# Nanobody variants against mono-oxygenase ydhR

The target, mono-oxygenase ydhR from Pseudomonadota: MQDTPLFTEIVAFAIPQGMSRDEVLAAYAASAPIWREHPELIRKNYLLDLDGRRGGGVYLWRSRAAAVEAHGPAFRARINAAFGAEPAISIFETPLIVDNAPVPA

The starting nanobody, numbered sequentially along its chain: QVQLVESGGGLVQPGGSLRLSCAASGFTFNVDIMNWVRQPPGKGLEWVSGITGFRNVATYADSVEGRFTIIRDNDKKMVYLQMTSLKTEDTAVYYCARENLFGPDTPFGGLTVEGQGTQVTVSS

Folding the sequences together gives this model.
Amino acid sequence: MQDTPLFTEIVAFAIPQGMSRDEVLAAYAASAPIWREHPELIRKNYLLDLDGRRGGGVYLWRSRAAAVEAHGPAFRARINAAFGAEPAISIFETPLIVDNAPVPA
Amino acid sequence: QVQLVESGGGLVQPGGSLRLSCAASGFTFNVDIMNWVRQPPGKGLEWVSGITGFRNVATYADSVEGRFTIIRDNDKKMVYLQMTSLKTEDTAVYYCARENLFGPDTPFGGLTVEGQGTQVTVSS
Repeated sequence: MQDTPLFTEIVAFAIPQGMSRDEVLAAYAASAPIWREHPELIRKNYLLDLDGRRGGGVYLWRSRAAAVEAHGPAFRARINAAFGAEPAISIFETPLIVDNAPVPA
Repeated sequence: QVQLVESGGGLVQPGGSLRLSCAASGFTFNVDIMNWVRQPPGKGLEWVSGITGFRNVATYADSVEGRFTIIRDNDKKMVYLQMTSLKTEDTAVYYCARENLFGPDTPFGGLTVEGQGTQVTVSS
């Protein structure tokens, strides 16, 4: 019997001036079905800052290896090509979660 | 619902030219990276070219660079592949494919092949 640690990954990127808020949200929505089916991903929060200059994602992963594989060199190159800058990616161990979401009755 | 319809293939001699077309329907065309992939006879899928939606940055496989040009028209929801200096090794079924901008790394970078493709045959 083993407890497997969870991992939090933060991806952040600058949104180019030619890309509207609605276009970012459409691109987020387009990716959601693929992430919904990812067996190692527990949760993804899509991020968009209040002034629309930066976006990103916060991922809760079952393993560090899955996070690294999902956001490897091809992903970084894809964002750089599309946005003109590489994303910032940080991975943390997640030793504790507090979840205050209501559970169904 | 997304549909991708490829056309423009045919039989051409080595050194010839063809222009492939991909008609897209559905939303988010402007945000997706659009790609051409091909399947040579008896082989698996091979990436050919891609183009970003917002900056129109085009990339090419080494085997086609300098000979093929990818073009997108977001207003008409069209992607084209202008092929010149065709070689017998370019013989394949060609598909256009959507690449998810924010999806995970996968083989083919998250590409989705949706159409029946268009056959290109380069033969003397």

All structures and binding changes here are computed predictions, not laboratory measurements.

## 1. L101D + P104G

Is L101D + P104G likely to make the binder stickier toward the target? No, it is predicted to be far less sticky, so the starting design remains the running best. L101 rests against the target's I79, A82 and F83, and P104 against its I34, W35 and A70. The variant cannot be placed reliably, plausibly because it brings a charge to a nonpolar patch and loosens the loop.

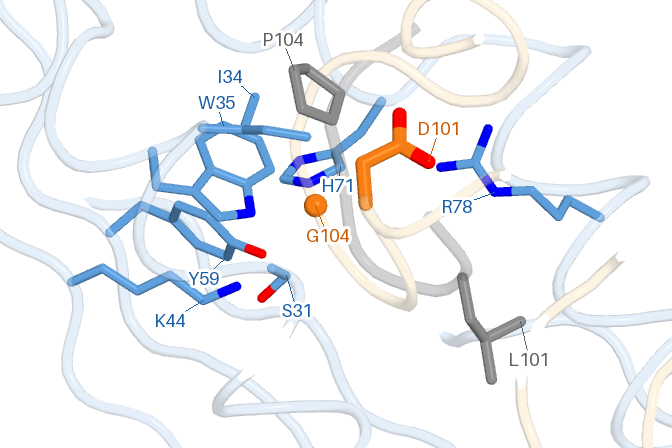
L101D + P104G laid onto the earlier pose near target I34, W35 and R78, with old side chains gray, new ones orange and target residues blue. Here and below, any dashes link polar atoms that lie close in one sampled model; the text counts only contacts that most of the models share.

## 2. V31Y + I33W

How would V31Y + I33W change the interaction? It is predicted to weaken it. W33 keeps the target's R78 and adds A81, but Y31 loses valine's contacts with target E23 and A27. The binder's R55 also slips off target A82 and F83, suggesting that the added bulk fits poorly.

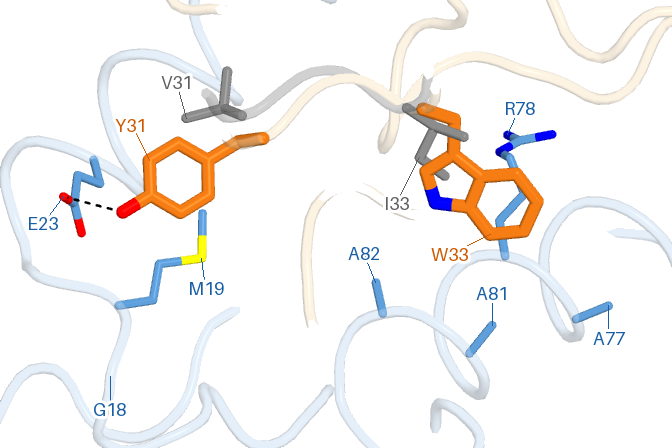
V31Y + I33W near target E23, R78 and A81.

## 3. E99K + P104A

True or false: with E99K + P104A, the binder no longer binds as well as the running best? True, it is predicted to bind less well. E99 forms a salt bridge with the target's R78, whereas lysine sets a like charge beside it. A104 also lacks proline's contact with target I34. Either change could be responsible.

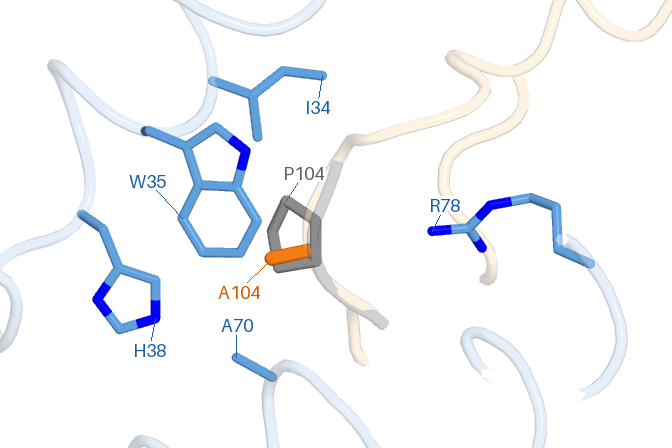
P104A near target I34, W35 and A70.

## 4. F102Y + D105W

Is F102Y + D105W an improvement over the running best? No, it is a predicted step backward. Y102 keeps most of phenylalanine's contacts but loses the target's I79. W105 gives up aspartate's salt bridge to target R78 and its hydrogen bonds to the backbone of G72, A74 and F75, a site that seems to suit a small polar group.

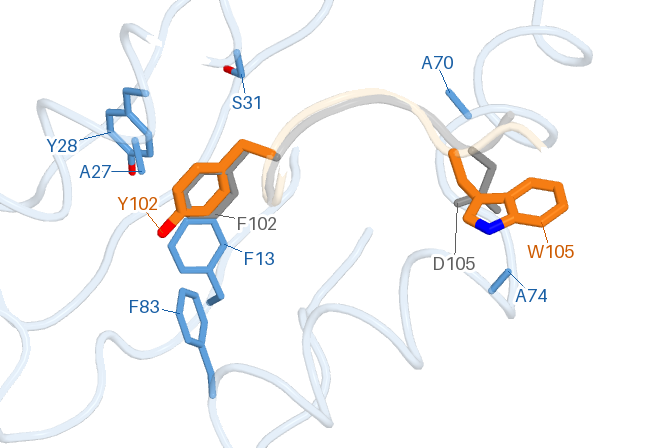
F102Y + D105W among target F13, Y28, A70, A74 and F83.

## 5. I33T + G103T

Is I33T + G103T likely to make the binder stickier? No, predicted binding is about unchanged, and neither substitution is kept. T33 lets go of the target's R78, while T103 retains a backbone hydrogen bond to it and reaches target S31. The binder's N100 loses contacts overall and its N30 gains a bond to target E23, so the changes may cancel.

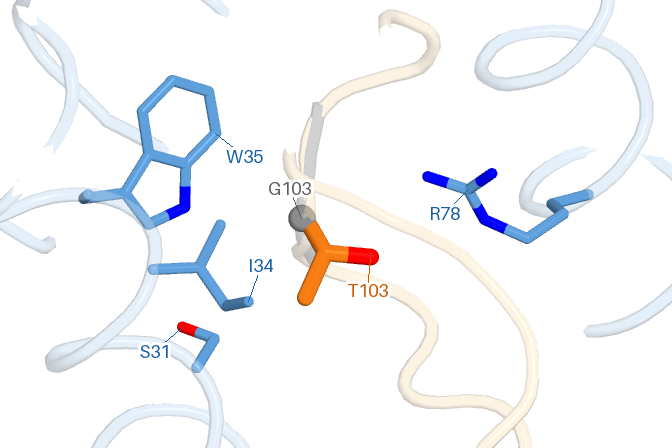
G103T near target S31 and R78.

## 6. I33V + L101R

What would I33V + L101R do to the interaction? It is expected to weaken it greatly. I33 normally touches the target's R78, but this variant has no dependable placement to inspect. A charged arginine at 101 probably suits neither the nonpolar patch that leucine covers nor the positive R78 nearby.

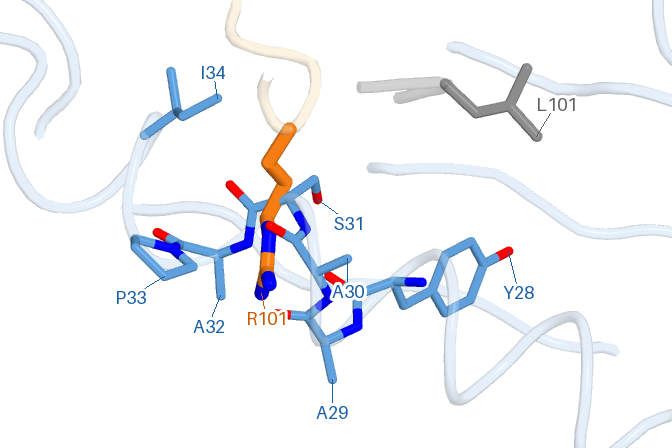
L101R laid onto the earlier pose near target Y28, S31 and I34.

## 7. N100P + G110N

True or false: N100P + G110N binds less well than the running best? False, it is predicted to bind better and becomes the running best. P100 gives up asparagine's hydrogen bonds to the target's A30 and R78 but lies against A30, S31 and I34. N110 reaches target I34, where glycine has no lasting contact, and the binder's N30 bonds to target E23. Added packing and a stiffer loop may both help.

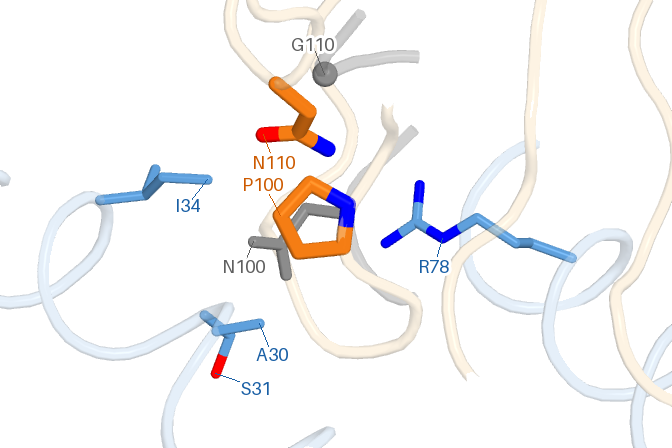
N100P + G110N beside target A30, S31 and I34.

## 8. I33V + P100G

Does I33V + P100G improve on the running best? No, it is a large predicted step backward. G100 loses proline's packing on the target's A30, S31 and I34, V33 only grazes target R78, and the binder's N110 leaves I34. Shrinking both side chains probably leaves gaps, and glycine may add unwanted flexibility.

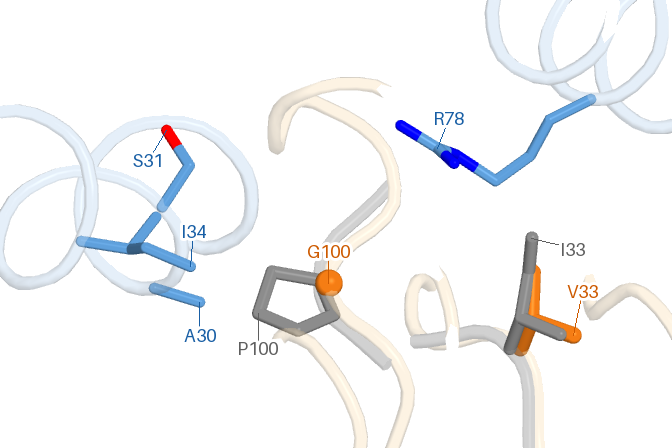
I33V + P100G near target A30, I34 and R78.

## 9. R55W + E99D

Should R55W + E99D make the binder stickier? No, it is modelled as far less sticky, with no trustworthy bound arrangement. R55 normally bonds to the backbone of the target's A81, and E99 pairs with target R78. Tryptophan may be too bulky for the first role, and aspartate too short for the second.

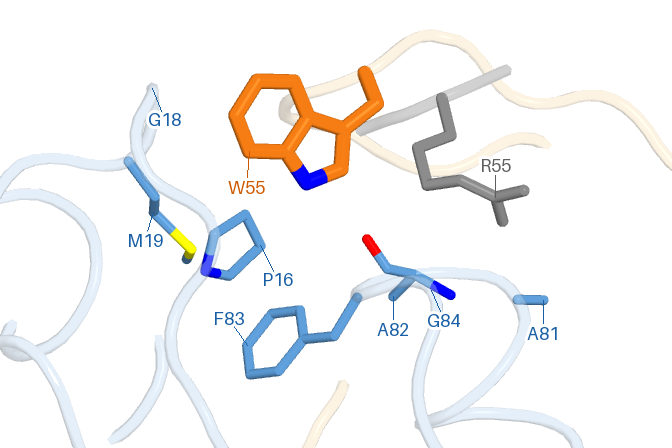
R55W near target A81, F83 and G84.

## 10. N56L + V57T

How would N56L + V57T change the interaction? It is predicted to make little difference, and neither substitution is kept. Position 56 makes no lasting target contact with either side chain. T57 touches the target's A81 as valine does and adds a hydrogen bond to its backbone, which may merely replace a bond to water.

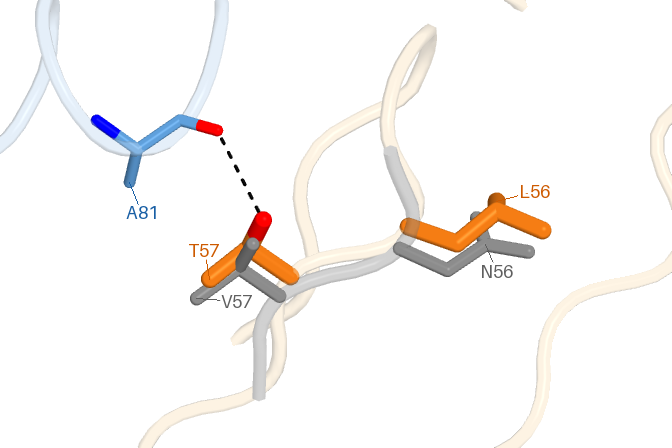
N56L + V57T with target A81.

## 11. V31L + D32M

True or false: V31L + D32M binds less well than the running best? True, according to the prediction. L31 trades the target's A27 for A26, while M32, like aspartate, only brushes target A30. The binder's N30, R55 and N110 lose their respective contacts with target E23, G84 and I34, suggesting a wider disturbance of the fit.

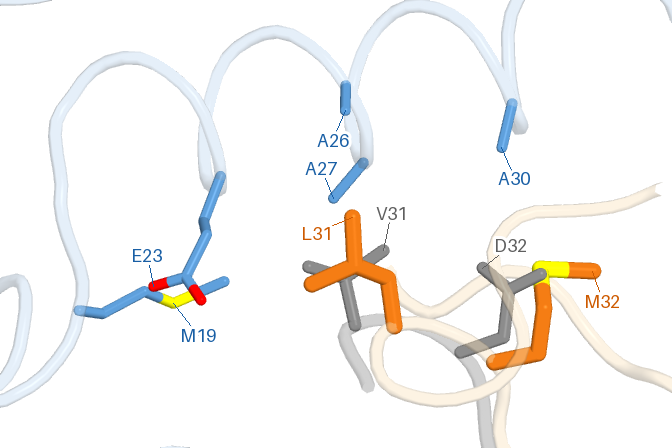
V31L + D32M near target E23, A26, A27 and A30.

## 12. N30R + D32F

Is N30R + D32F an improvement over the running best? Yes, it is a predicted improvement, and both substitutions are carried forward. R30 replaces a hydrogen bond to the target's E23 with a salt bridge and also bonds to the backbone of target G18. F32 settles against target A30, which aspartate hardly reaches. Charge pairing and nonpolar cover may each contribute.

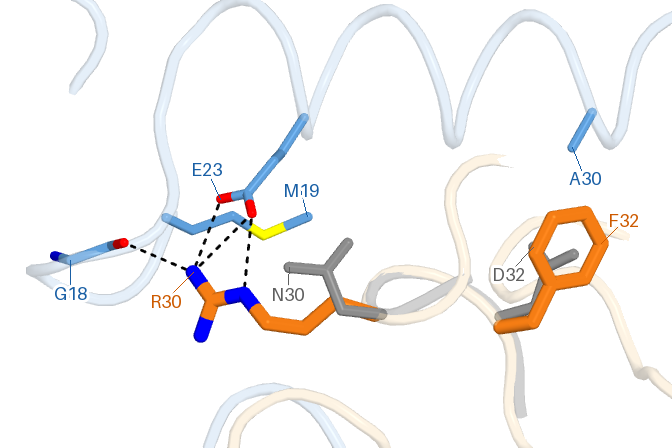
N30R + D32F beside target G18, E23 and A30.

## 13. P100H + L101I

Is P100H + L101I likely to make the binder stickier? No, predicted binding is about the same, so the running best stands. H100 preserves proline's contacts with the target's A30 and I34, and its backbone bonds to target R78. I101 keeps target R78 and F83 and adds A82. Both replacements appear to fill the existing roles.

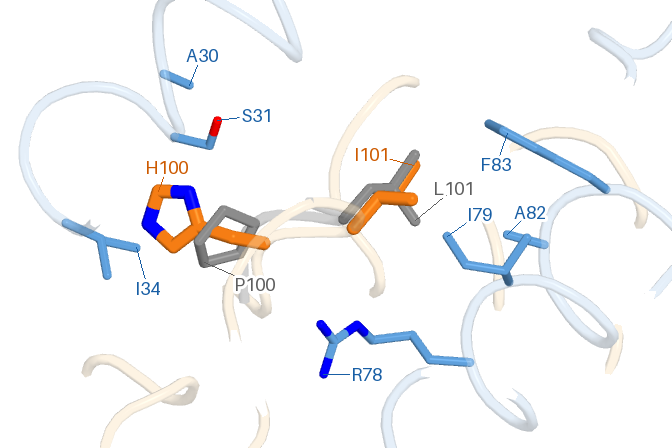
P100H + L101I near target A30, I34, R78, A82 and F83.

## 14. L101I + F102Y

How would L101I + F102Y affect the interaction? It is predicted to weaken it. The contacts do not explain this, since Y102 keeps all of phenylalanine's partners and I101 adds the target's A82. As L101I is tolerated in variant 13, suspicion falls on tyrosine's hydroxyl in a largely nonpolar pocket, though F102Y is not tested alone.

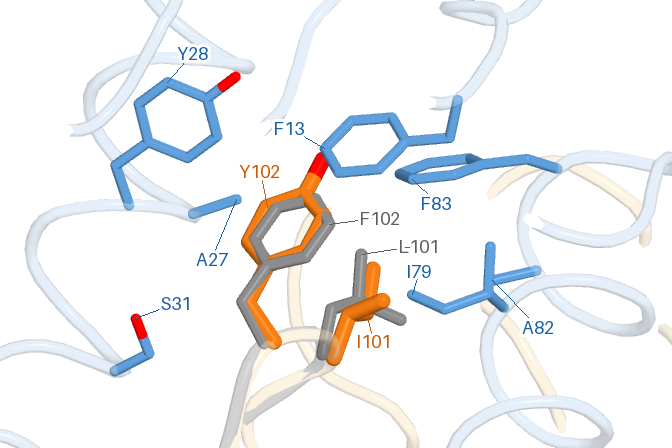
L101I + F102Y among target F13, Y28, I79 and F83.

## 15. T52V + P100L

True or false: T52V + P100L binds less well than the running best? False, it is expected to bind about as well, though it is not adopted. V52 covers the target's A81 and A82 like the similarly shaped threonine. L100 keeps target A30 and I34, adds S31 and bonds through its backbone to R78, so proline's ring seems dispensable.

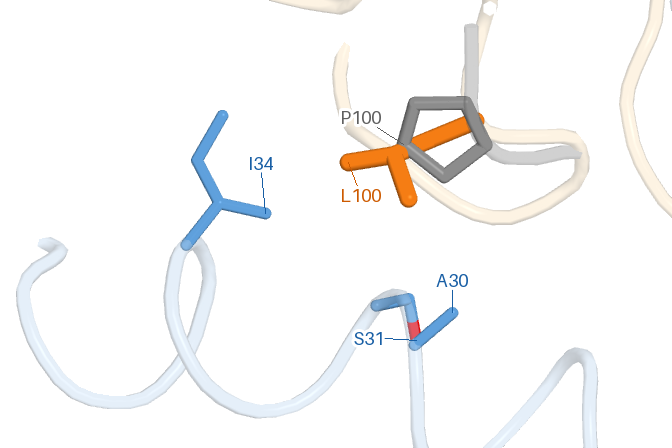
P100L beside target A30, S31 and I34.

## 16. T52I + P104M

Does T52I + P104M improve on the running best? No, it is a computed step backward. I52 keeps the target's A81 and A82, while M104 exchanges target A70 for H38 and gains a backbone bond to R78. The binder's R55 loses target G84. Proline's compact shape may matter, or isoleucine may crowd its neighbours.

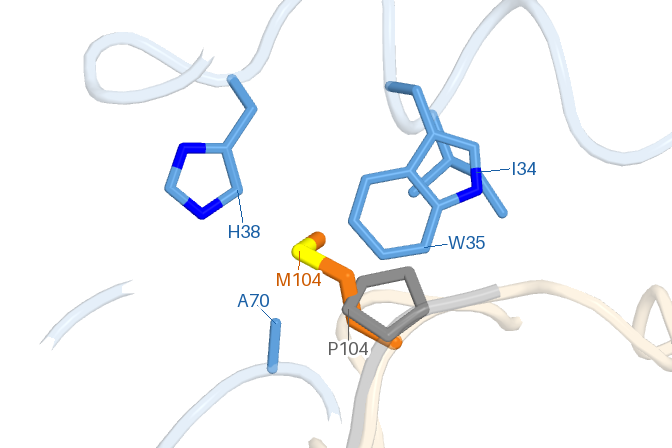
P104M near target I34, W35, H38 and A70.

## 17. R30M + D105N

Would R30M + D105N make the binder stickier? No, it is predicted to be less sticky. M30 loses arginine's salt bridge to the target's E23 and its bond to G18. N105 still hydrogen bonds to the target backbone, at E69, A74 and F75 instead of G72 and A74. Both substitutions remove a charge, and either loss could matter.

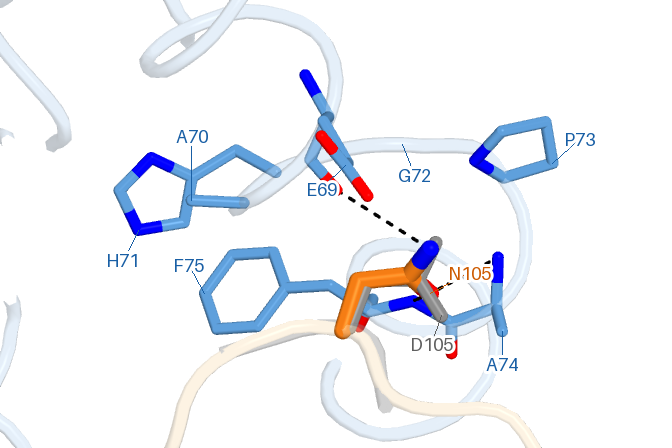
D105N near target E69, G72, A74 and F75.

## 18. F32Y + F102I

What would F32Y + F102I do to the interaction? It is expected to weaken it. Y32 still lies on the target's A30. I102 retains target F13, Y28 and W35 but loses A27, I79 and F83, suggesting that it underfills the pocket.

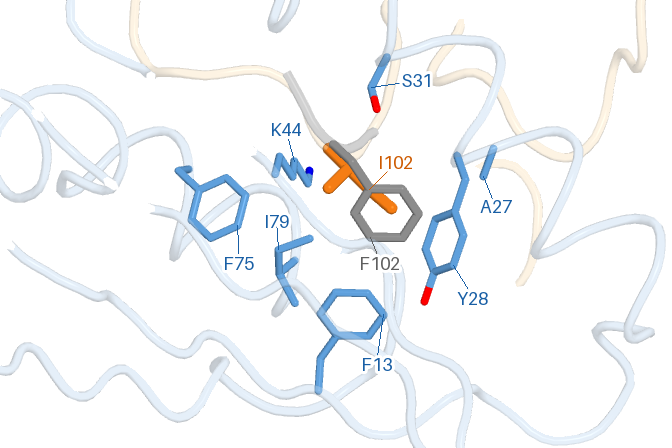
F102I among target F13, A27, Y28 and I79.

## 19. V57T + P107D

True or false: V57T + P107D binds less well than the running best? False, it is predicted to be on par, and the running best stands. T57 again adds a hydrogen bond to the backbone of the target's A81 without evident benefit. Neither proline nor aspartate at 107 stays in contact with the target.

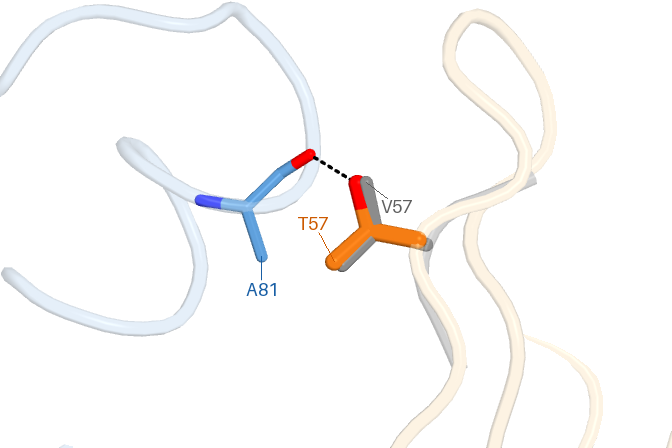
V57T beside target A81.

## The overall best

The best design is variant 12, which carries N30R + D32F + N100P + G110N and is predicted to bind far better than the start, with a confidently modelled interface.

Its sequence: QVQLVESGGGLVQPGGSLRLSCAASGFTFRVFIMNWVRQPPGKGLEWVSGITGFRNVATYADSVEGRFTIIRDNDKKMVYLQMTSLKTEDTAVYYCAREPLFGPDTPFGNLTVEGQGTQVTVSS

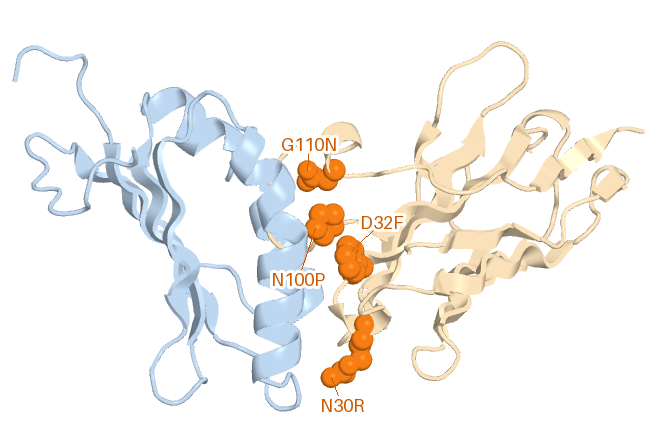
The final complex, with the target pale blue, the binder pale orange and side chains that differ from the start as orange spheres.

## What does this target want from a binder?

The predictions favor an interface carried by binder residues 99 to 105. Phenylalanine at 102 fills the pocket lined by the target's F13, A27, Y28, I79 and F83. Around it, they favor leucine or isoleucine at 101, proline at 104, and a side chain at 100 that covers target A30 and I34, whether proline, histidine or leucine. Glutamate at 99 pairs with target R78, and aspartate at 105 bonds to the target backbone at G72 and A74.

Outside that loop, they favor arginine at 30 facing target E23, phenylalanine at 32 over target A30, and arginine at 55 beside target A81. The role of the binder's N110 is uncertain, as its contact does not persist in the final model.

The predictions disfavor charge at 101, lysine at 99, glycine at 100, extra bulk at 31, and every replacement tried at 102, 104 and 105. Because all substitutions come in pairs, these preferences for single positions remain inferences.